# Designing a minibinder for an ArsR family regulator

How can a small protein fit a surface where aromatic rings lie among acidic and basic side chains? This site on a bacterial ArsR family transcriptional regulator poses that problem: covering nonpolar atoms is generally favorable, but pulling water away from charges is costly.

Target sequence: METILTLHPEGKQGVNIARSKYDTIREFILKTLKEAGELSFADLDDLAVDSLSETFDGKVTWYIVTVKLDLEARGEIERVKGKKTQHLRLKV

Starting minibinder, 87 residues: QNPEEINAPEDVKNAYVEFKLQKVAEKMGMIVEVEQLSKGLFRITADNGRSVEVPTSTMLELYSLGMNPGGEKEFEKRKREILRKIQ

Predicted starting complex, target first:
């Protein structure tokens, strides 16, 4: 089974996950943020759980967290400044 | 349970736990900050500035109750017990 080593912001150690699971979660995050513009991390996870839990093999929230860290480290998404809770958007 | 979670590096495990606790704190409605004090212990701070120290296991139980159908009454009961300590 093909795997990918996820990145972590600040160069910390990431995790090896199945490539197919990474791709599913990455596609969901990027599509959802594109459509919403900006979204809290908690709401992103809620949408992912609602959308994916019946078909996704694994704990959706675990993969949302691990892939979100990867996408931040790769510069594809960013935290929105000035919010009381963590909010995310696509990085232009 | 999840082998990828069990064998993950500590930095990733910590991010996962912090996220879950932040979600439950937001669902409790009065919590603005969650801070890990040690492996088994978190401090939660309400918008009135008062804090309480809560075991990680307690917060994870709240997360499970609050994020799953059918747990709402027990979640509210345990929420009230914790928030009573912050008043």
């Amino acid at each position: 089974m093909e795997t990918i080593l996820t990145l972590h912001p600040e160069g910390k150690q990431g995790v090896n996950i199945a490539r197919s699971k990474y791709d599913t979660i990455r596609e969901f995050i990027l599509k959802t943020l594109k459509e919403a513009g900006e979204l809290s991390f908690a709401d992103l996870d809620d949408l992912a759980v609602d959308s994916l839990s019946e078909t996704f093999d694994g704990k959706v929230t675990w993969y949302i967290v691990t892939v979100k860290l990867d996408l931040e480290a790769r510069g594809e998404i960013e935290r929105v400044k000035g919010k009381k809770t963590q909010h995310l958007r696509l990085k232009v | 349970q999840n082998p990828e979670e069990i064998n993950a590096p500590e930095d990733v495990k910590n991010a996962y736990v912090e996220f879950k606790l932040q979600k439950v704190a937001e669902k409790m409605g009065m919590i603005v900050e969650v801070e890990q004090l040690s492996k088994g212990l978190f401090r939660i701070t309400a918008d009135n500035g008062r804090s309480v120290e809560v075991p990680t296991s307690t917060m994870l139980e709240l997360y499970s109750l609050g994020m799953n159908p059918g747990g709402e009454k027990e979640f509210e009961k345990r929420k009230r017990e914790i928030l009573r300590k912050i008043q």

All structures and binding outcomes here are computed predictions, with no experiments behind them. Each mutant is built on and compared with the baseline, the best design so far.

## Y63R

Is predicted binding lost with Y63R?

Prediction: No, it improves greatly, and this mutant becomes the baseline. In binder helix 3, Tyr63 only grazes target Thr61, and arginine finds no lasting partner. The benefit may be indirect: binder Glu4 gains a salt bridge to target Lys21, and binder Ile31 settles against target Lys84 and Thr85.

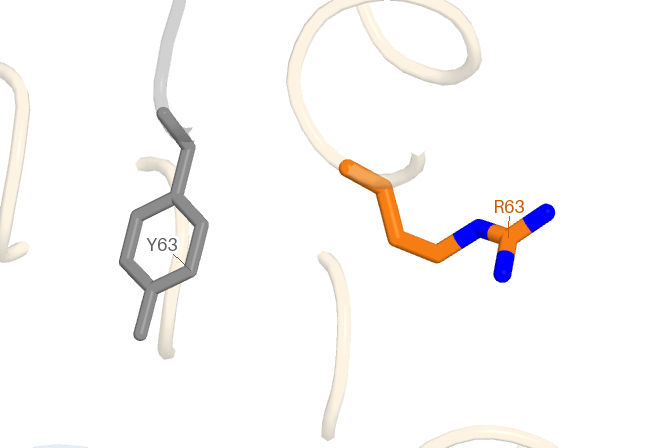
Y63R, with the old binder overlaid on the new pose: old side chain gray, new orange, and no target residues (otherwise blue) near enough to draw. Dashes in these pictures mark polar contacts in a single prediction; the discussion ignores those that don't recur across predictions.

## K23G

Does K23G improve or worsen modelled binding?

Prediction: It worsens it, so Lys23 stays. This helix 2 lysine touches target Ala42 and pairs with Asp45 and Asp46. Glycine loses these contacts, and its flexibility may also loosen the helix.

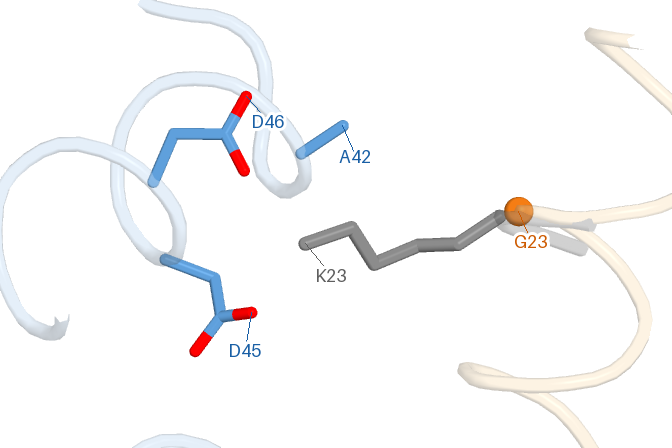
K23G beside target Ala42, Asp45 and Asp46.

## N2D

Plainly, does N2D help or harm predicted binding?

Prediction: It harms it, and the baseline stands. Like Asn2 in this binder loop, aspartate hydrogen-bonds to target Tyr63. It adds a salt bridge to target Lys21, while binder Met67 gains a backbone hydrogen bond to target Lys59. These gains leave the decline unexplained.

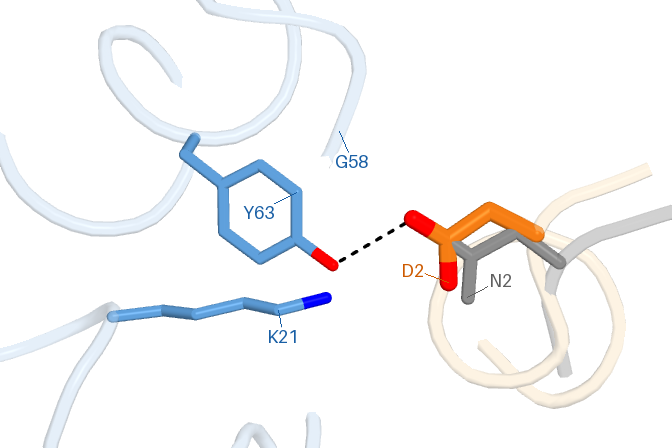
N2D with target Lys21, Gly58 and Tyr63.

## K20M

Which word fits the expected binding of K20M: stronger or weaker?

Prediction: Neither; it is about equal, and Lys20 remains. Methionine in binder helix 2 rests against target Thr61, which lysine only brushes, but the closer fit brings no evident benefit.

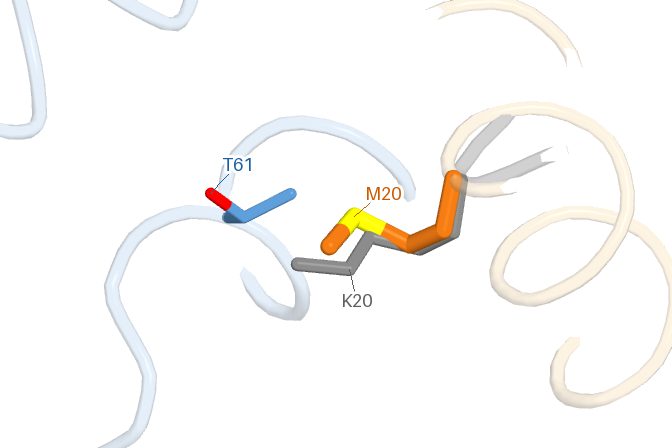
K20M next to target Thr61.

## F19Q and G66L

F19Q with G66L: keep or toss, on predicted binding?

Prediction: Toss; binding worsens sharply. In the baseline, binder Phe19 lies against target Phe41, Ala42, Asp45, Thr61 and Val65, and the backbone of binder Gly66 hydrogen-bonds to target Lys59. The mutant cannot be placed reliably on the target. Losing the ring, adding bulk to helix 3, or both could be responsible.

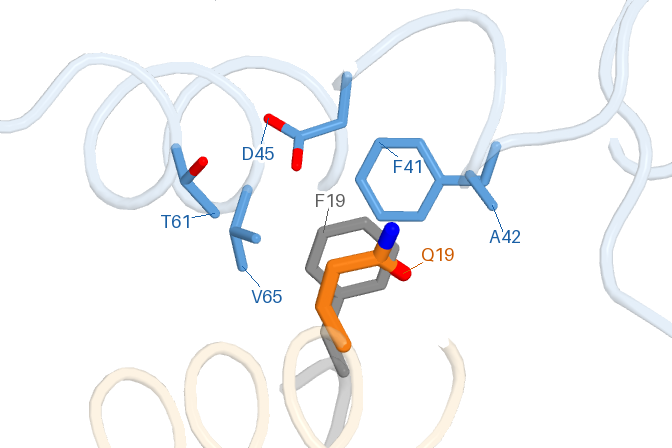
F19Q among target Phe41, Ala42, Asp45, Thr61 and Val65.

## D11E

Does modelled binding survive D11E intact?

Prediction: No, it weakens, so Asp11 stays in binder helix 2. Both acids lie against target Lys12, and the contacts do not reveal why the longer one fares worse.

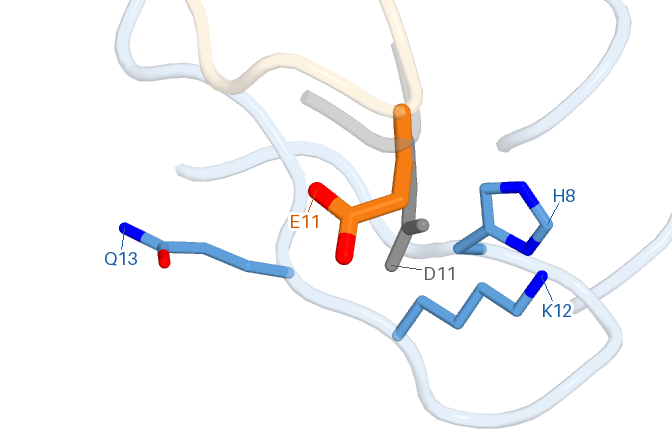
D11E near target His8, Lys12 and Gln13.

## E4L and F19H

Is predicted binding lost with E4L and F19H?

Prediction: Yes, it declines, and neither is kept. Glu4 in binder helix 1 touches target Ile17, pairs with Lys21 and hydrogen-bonds to Tyr63 and the Ala18 backbone. Leucine cannot make those polar bonds and meets only target Asn16. Binder His19 gains a hydrogen bond to target Asp45 but gives up phenylalanine's contacts with Ala42 and Thr61. Either substitution could be costly.

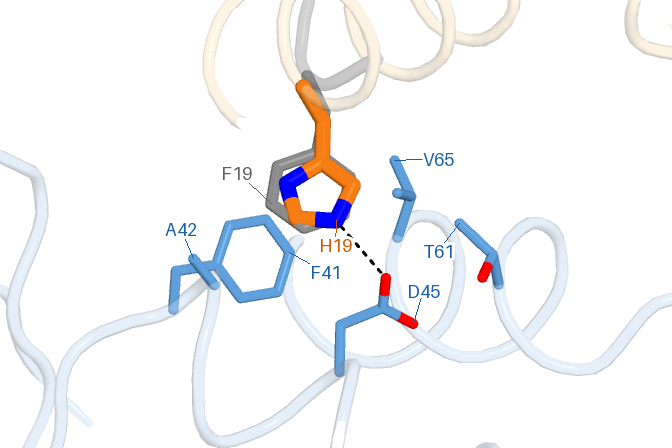
F19H with target Phe41, Ala42, Asp45, Thr61 and Val65.

## I31K

Can you tell whether I31K improves or worsens computed binding?

Prediction: It worsens it, so Ile31 remains. This binder loop residue leans on target Lys84 and Thr85. Lysine retains only Lys84, where like charges may repel.

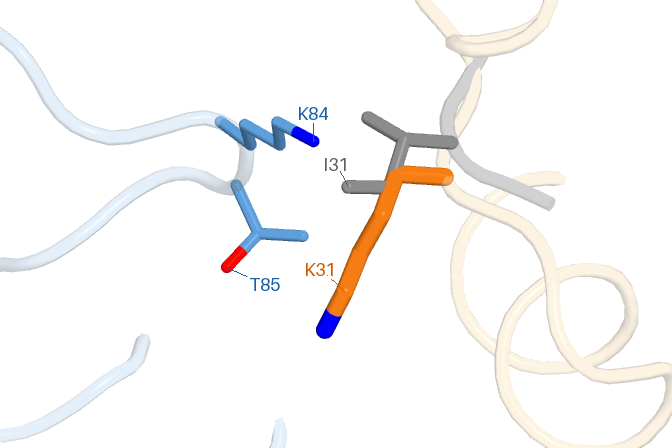
I31K beside target Lys84 and Thr85.

## A8F

Put simply, does A8F help or harm expected binding?

Prediction: It harms it badly and is dropped. Binder loop residue Ala8 touches target Val15 and Trp62; phenylalanine also reaches Ile17 and Tyr63. However, binder Glu5, Pro9 and Asp11 lose packing against target Trp62, Gly14 and Lys12, respectively, suggesting that the ring displaces its neighbors.

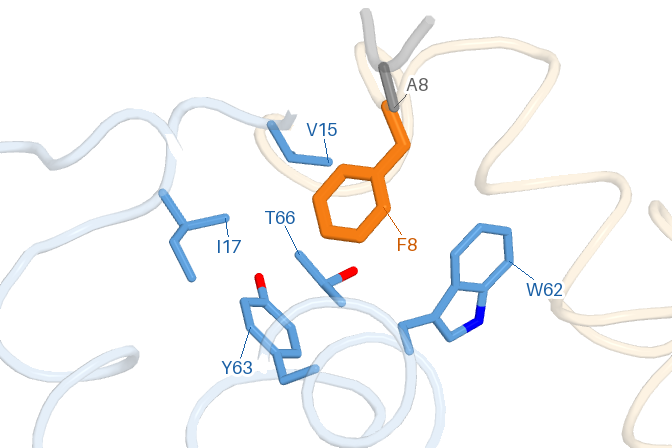
A8F among target Val15, Ile17, Trp62, Tyr63 and Thr66.

## Y16F and E26D

Is predicted binding stronger or weaker with Y16F and E26D?

Prediction: Weaker, so the baseline holds. In binder helix 2, Phe16 keeps tyrosine's contacts with target Thr61 and Trp62 and adds Lys59. Binder Glu26 rests on target Thr85, whereas the shorter aspartate only skims it and Ala42. The two effects cannot be separated.

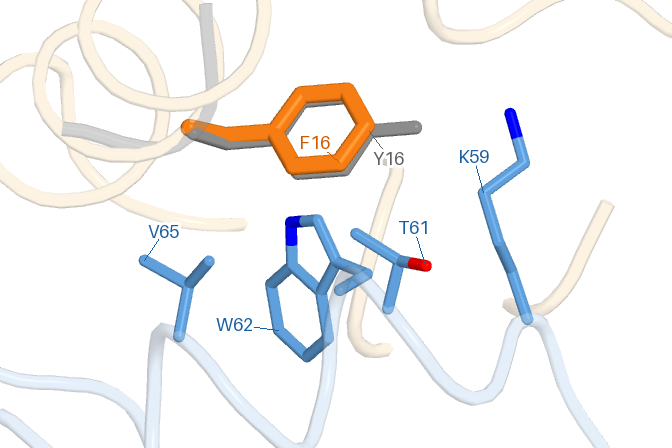
Y16F with target Lys59, Thr61, Trp62 and Val65.

## F19V

F19V: keep or toss, judging by modelled binding?

Prediction: Toss; binding is far worse. Of the target patch under binder Phe19, valine reaches only Phe41, and binder Glu4 loses its salt bridge to target Lys21. Being nonpolar is apparently insufficient here: the patch seems to need the breadth of a ring.

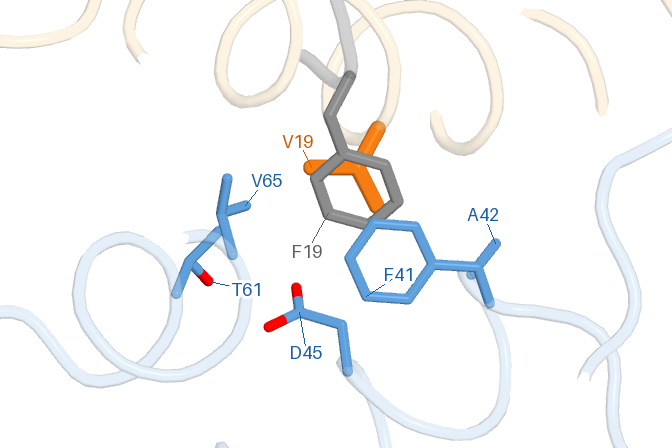
F19V facing target Phe41, Ala42, Asp45, Thr61 and Val65.

## Y16V

Does predicted binding survive Y16V intact?

Prediction: Yes, essentially unchanged, though the baseline keeps Tyr16. Valine still meets target Trp62 and trades Thr61 for Val65, so an aromatic ring appears optional at this binder position.

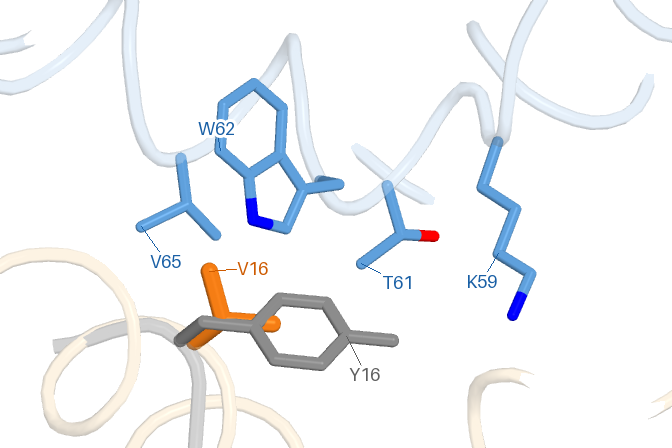
Y16V near target Lys59, Thr61, Trp62 and Val65.

## E33T and G66A

Is computed binding lost with E33T and G66A?

Prediction: No, it improves, and both join the baseline. Binder position 33, on a strand, has no lasting target contact before or after. Binder Ala66 merely brushes target Lys59, losing glycine's backbone hydrogen bond. A new salt bridge from binder Asp47 to target Lys84 may help, but neither substitution can be credited alone.

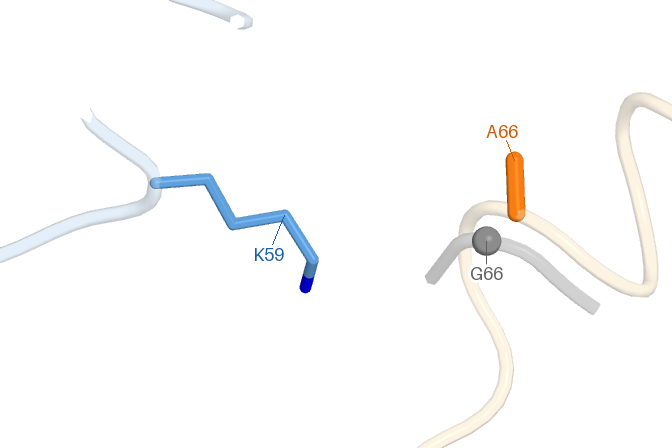
G66A beside target Lys59.

## E26M and R63Y

Do E26M and R63Y improve or worsen predicted binding?

Prediction: They improve it greatly, giving a new baseline. Binder Met26 nestles against nonpolar target Ala42, which glutamate only grazes. Restored binder Tyr63 packs against and hydrogen-bonds to target Trp62, whereas arginine has no stable partner. Since the opposite change, Y63R, also gives a large gain, tyrosine's value may depend on its surroundings, or methionine may supply the benefit.

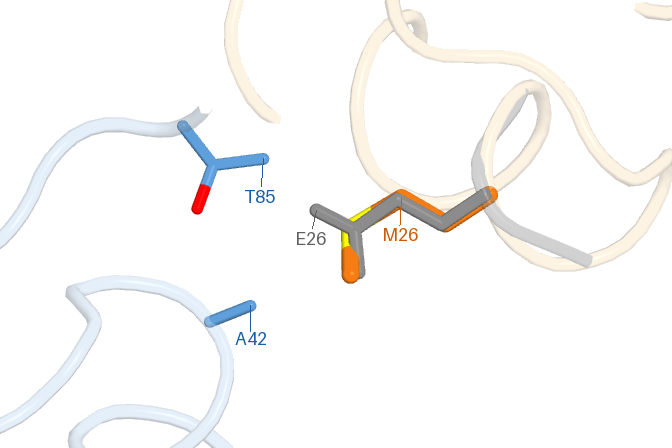
E26M with target Ala42 and Thr85.

## A8L and Y63I

Plainly, do A8L and Y63I help or harm modelled binding?

Prediction: They harm it severely, and both are dropped. Binder Leu8 presses on target Val15 and Trp62, which alanine now hardly reaches, while binder Val12 loses target Gly14 and Trp62. Binder Ile63 also forfeits tyrosine's hold on Trp62. Crowding and that lost hold are both plausible causes.

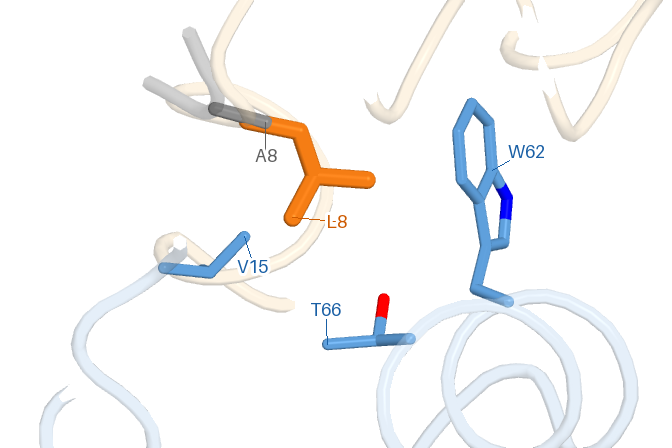
A8L near target Val15, Trp62 and Thr66.

## F19P and A66K

Which describes expected binding with F19P and A66K: stronger or weaker?

Prediction: Much weaker, so the baseline stays. Binder Phe19 covers its broad patch and Ala66 skims target Lys59, but the mutant has no trustworthy bound arrangement. Proline removes the aromatic ring and may distort helix 2; the new lysine may also repel Lys59.

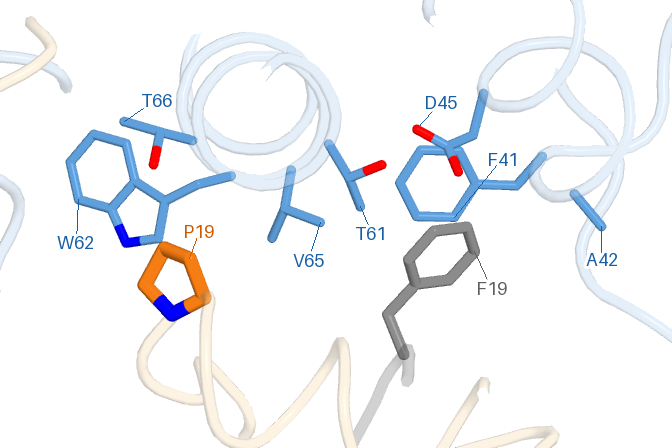
F19P overlaid on the earlier design's pose, with target Phe41, Ala42, Asp45, Thr61, Trp62, Val65 and Thr66.

## M26A

M26A: keep or toss, for predicted binding?

Prediction: Either; binding is about the same, and Met26 stays. Alanine gives up the contact with target Ala42, which suggests that this packing contributes little by itself.

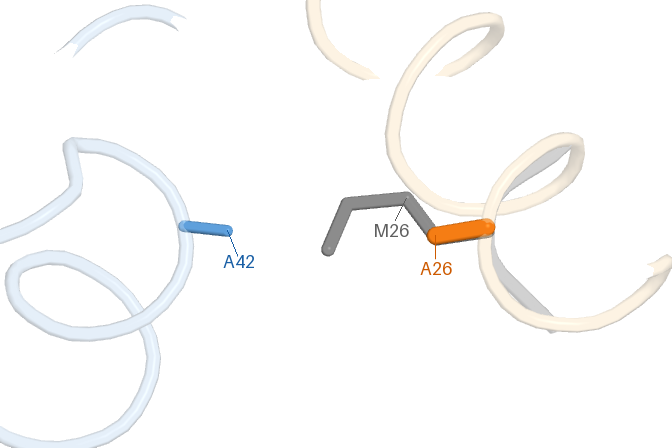
M26A next to target Ala42.

## A8V and Y63M

Does computed binding survive A8V and Y63M intact?

Prediction: No, it weakens greatly, and neither is adopted. Binder Val8 engages target Val15 and Trp62 more closely than alanine does, while binder Met63 loses tyrosine's packing and hydrogen bond with Trp62. Again, added loop bulk and tyrosine loss come together, so the cause is uncertain.

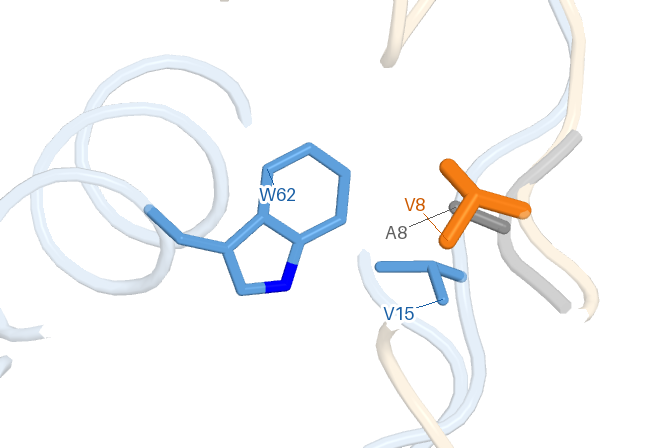
A8V with target Val15 and Trp62.

## K23D

Is predicted binding lost with K23D?

Prediction: No, it is preserved, and the baseline retains Lys23. Aspartate abandons the salt bridges to target Asp45 and Asp46, so they appear dispensable in this baseline. The K23G decline may therefore reflect glycine's flexibility or that earlier background.

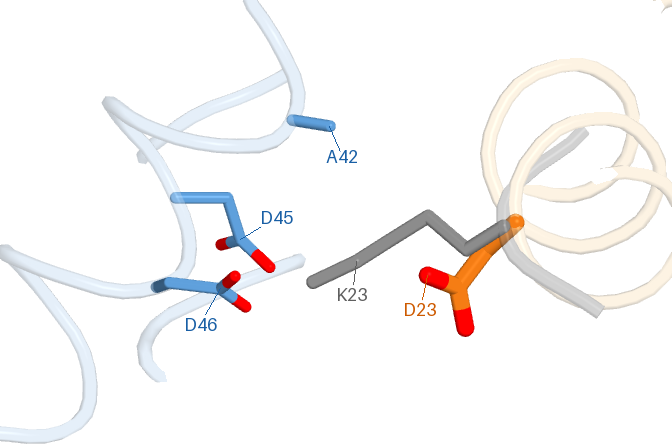
K23D beside target Ala42, Asp45 and Asp46.

## What this target wants from a binder

The best design comes from the E26M and R63Y mutant. It differs from the start by E26M, E33T and G66A, and has a confidently modelled interface and far better predicted binding.

Final sequence: QNPEEINAPEDVKNAYVEFKLQKVAMKMGMIVTVEQLSKGLFRITADNGRSVEVPTSTMLELYSLAMNPGGEKEFEKRKREILRKIQ

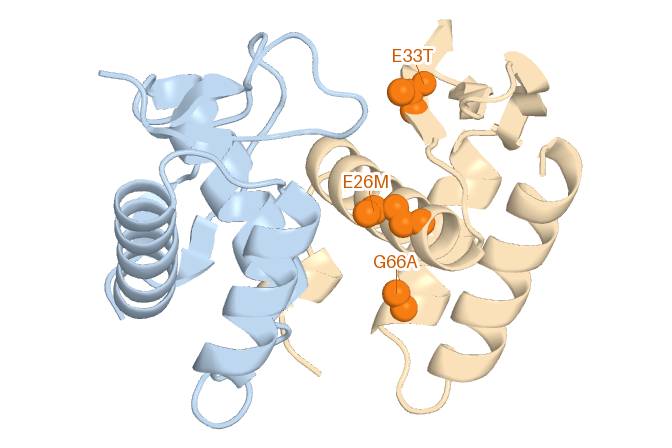
The final complex, with the target pale blue, the binder pale orange and side chains that differ from the start as orange spheres.

The predictions favor phenylalanine at binder position 19, spanning the target patch around Phe41 and Val65. They also favor small Ala8, short acidic Asp11 beside target Lys12, and nonpolar Ile31 against target Lys84 and Thr85. Binder Glu4, with its polar network, and binder Tyr63, against target Trp62, look valuable in the final setting, though that evidence comes from paired substitutions, as does the support for Thr33 and Ala66.

Binder positions 16, 23 and 26 are more forgiving, accepting valine, aspartate and alanine, respectively. The predictions advise against bulk at position 8, replacing Phe19, aspartate at 2, glycine at 23 and lysine at 31.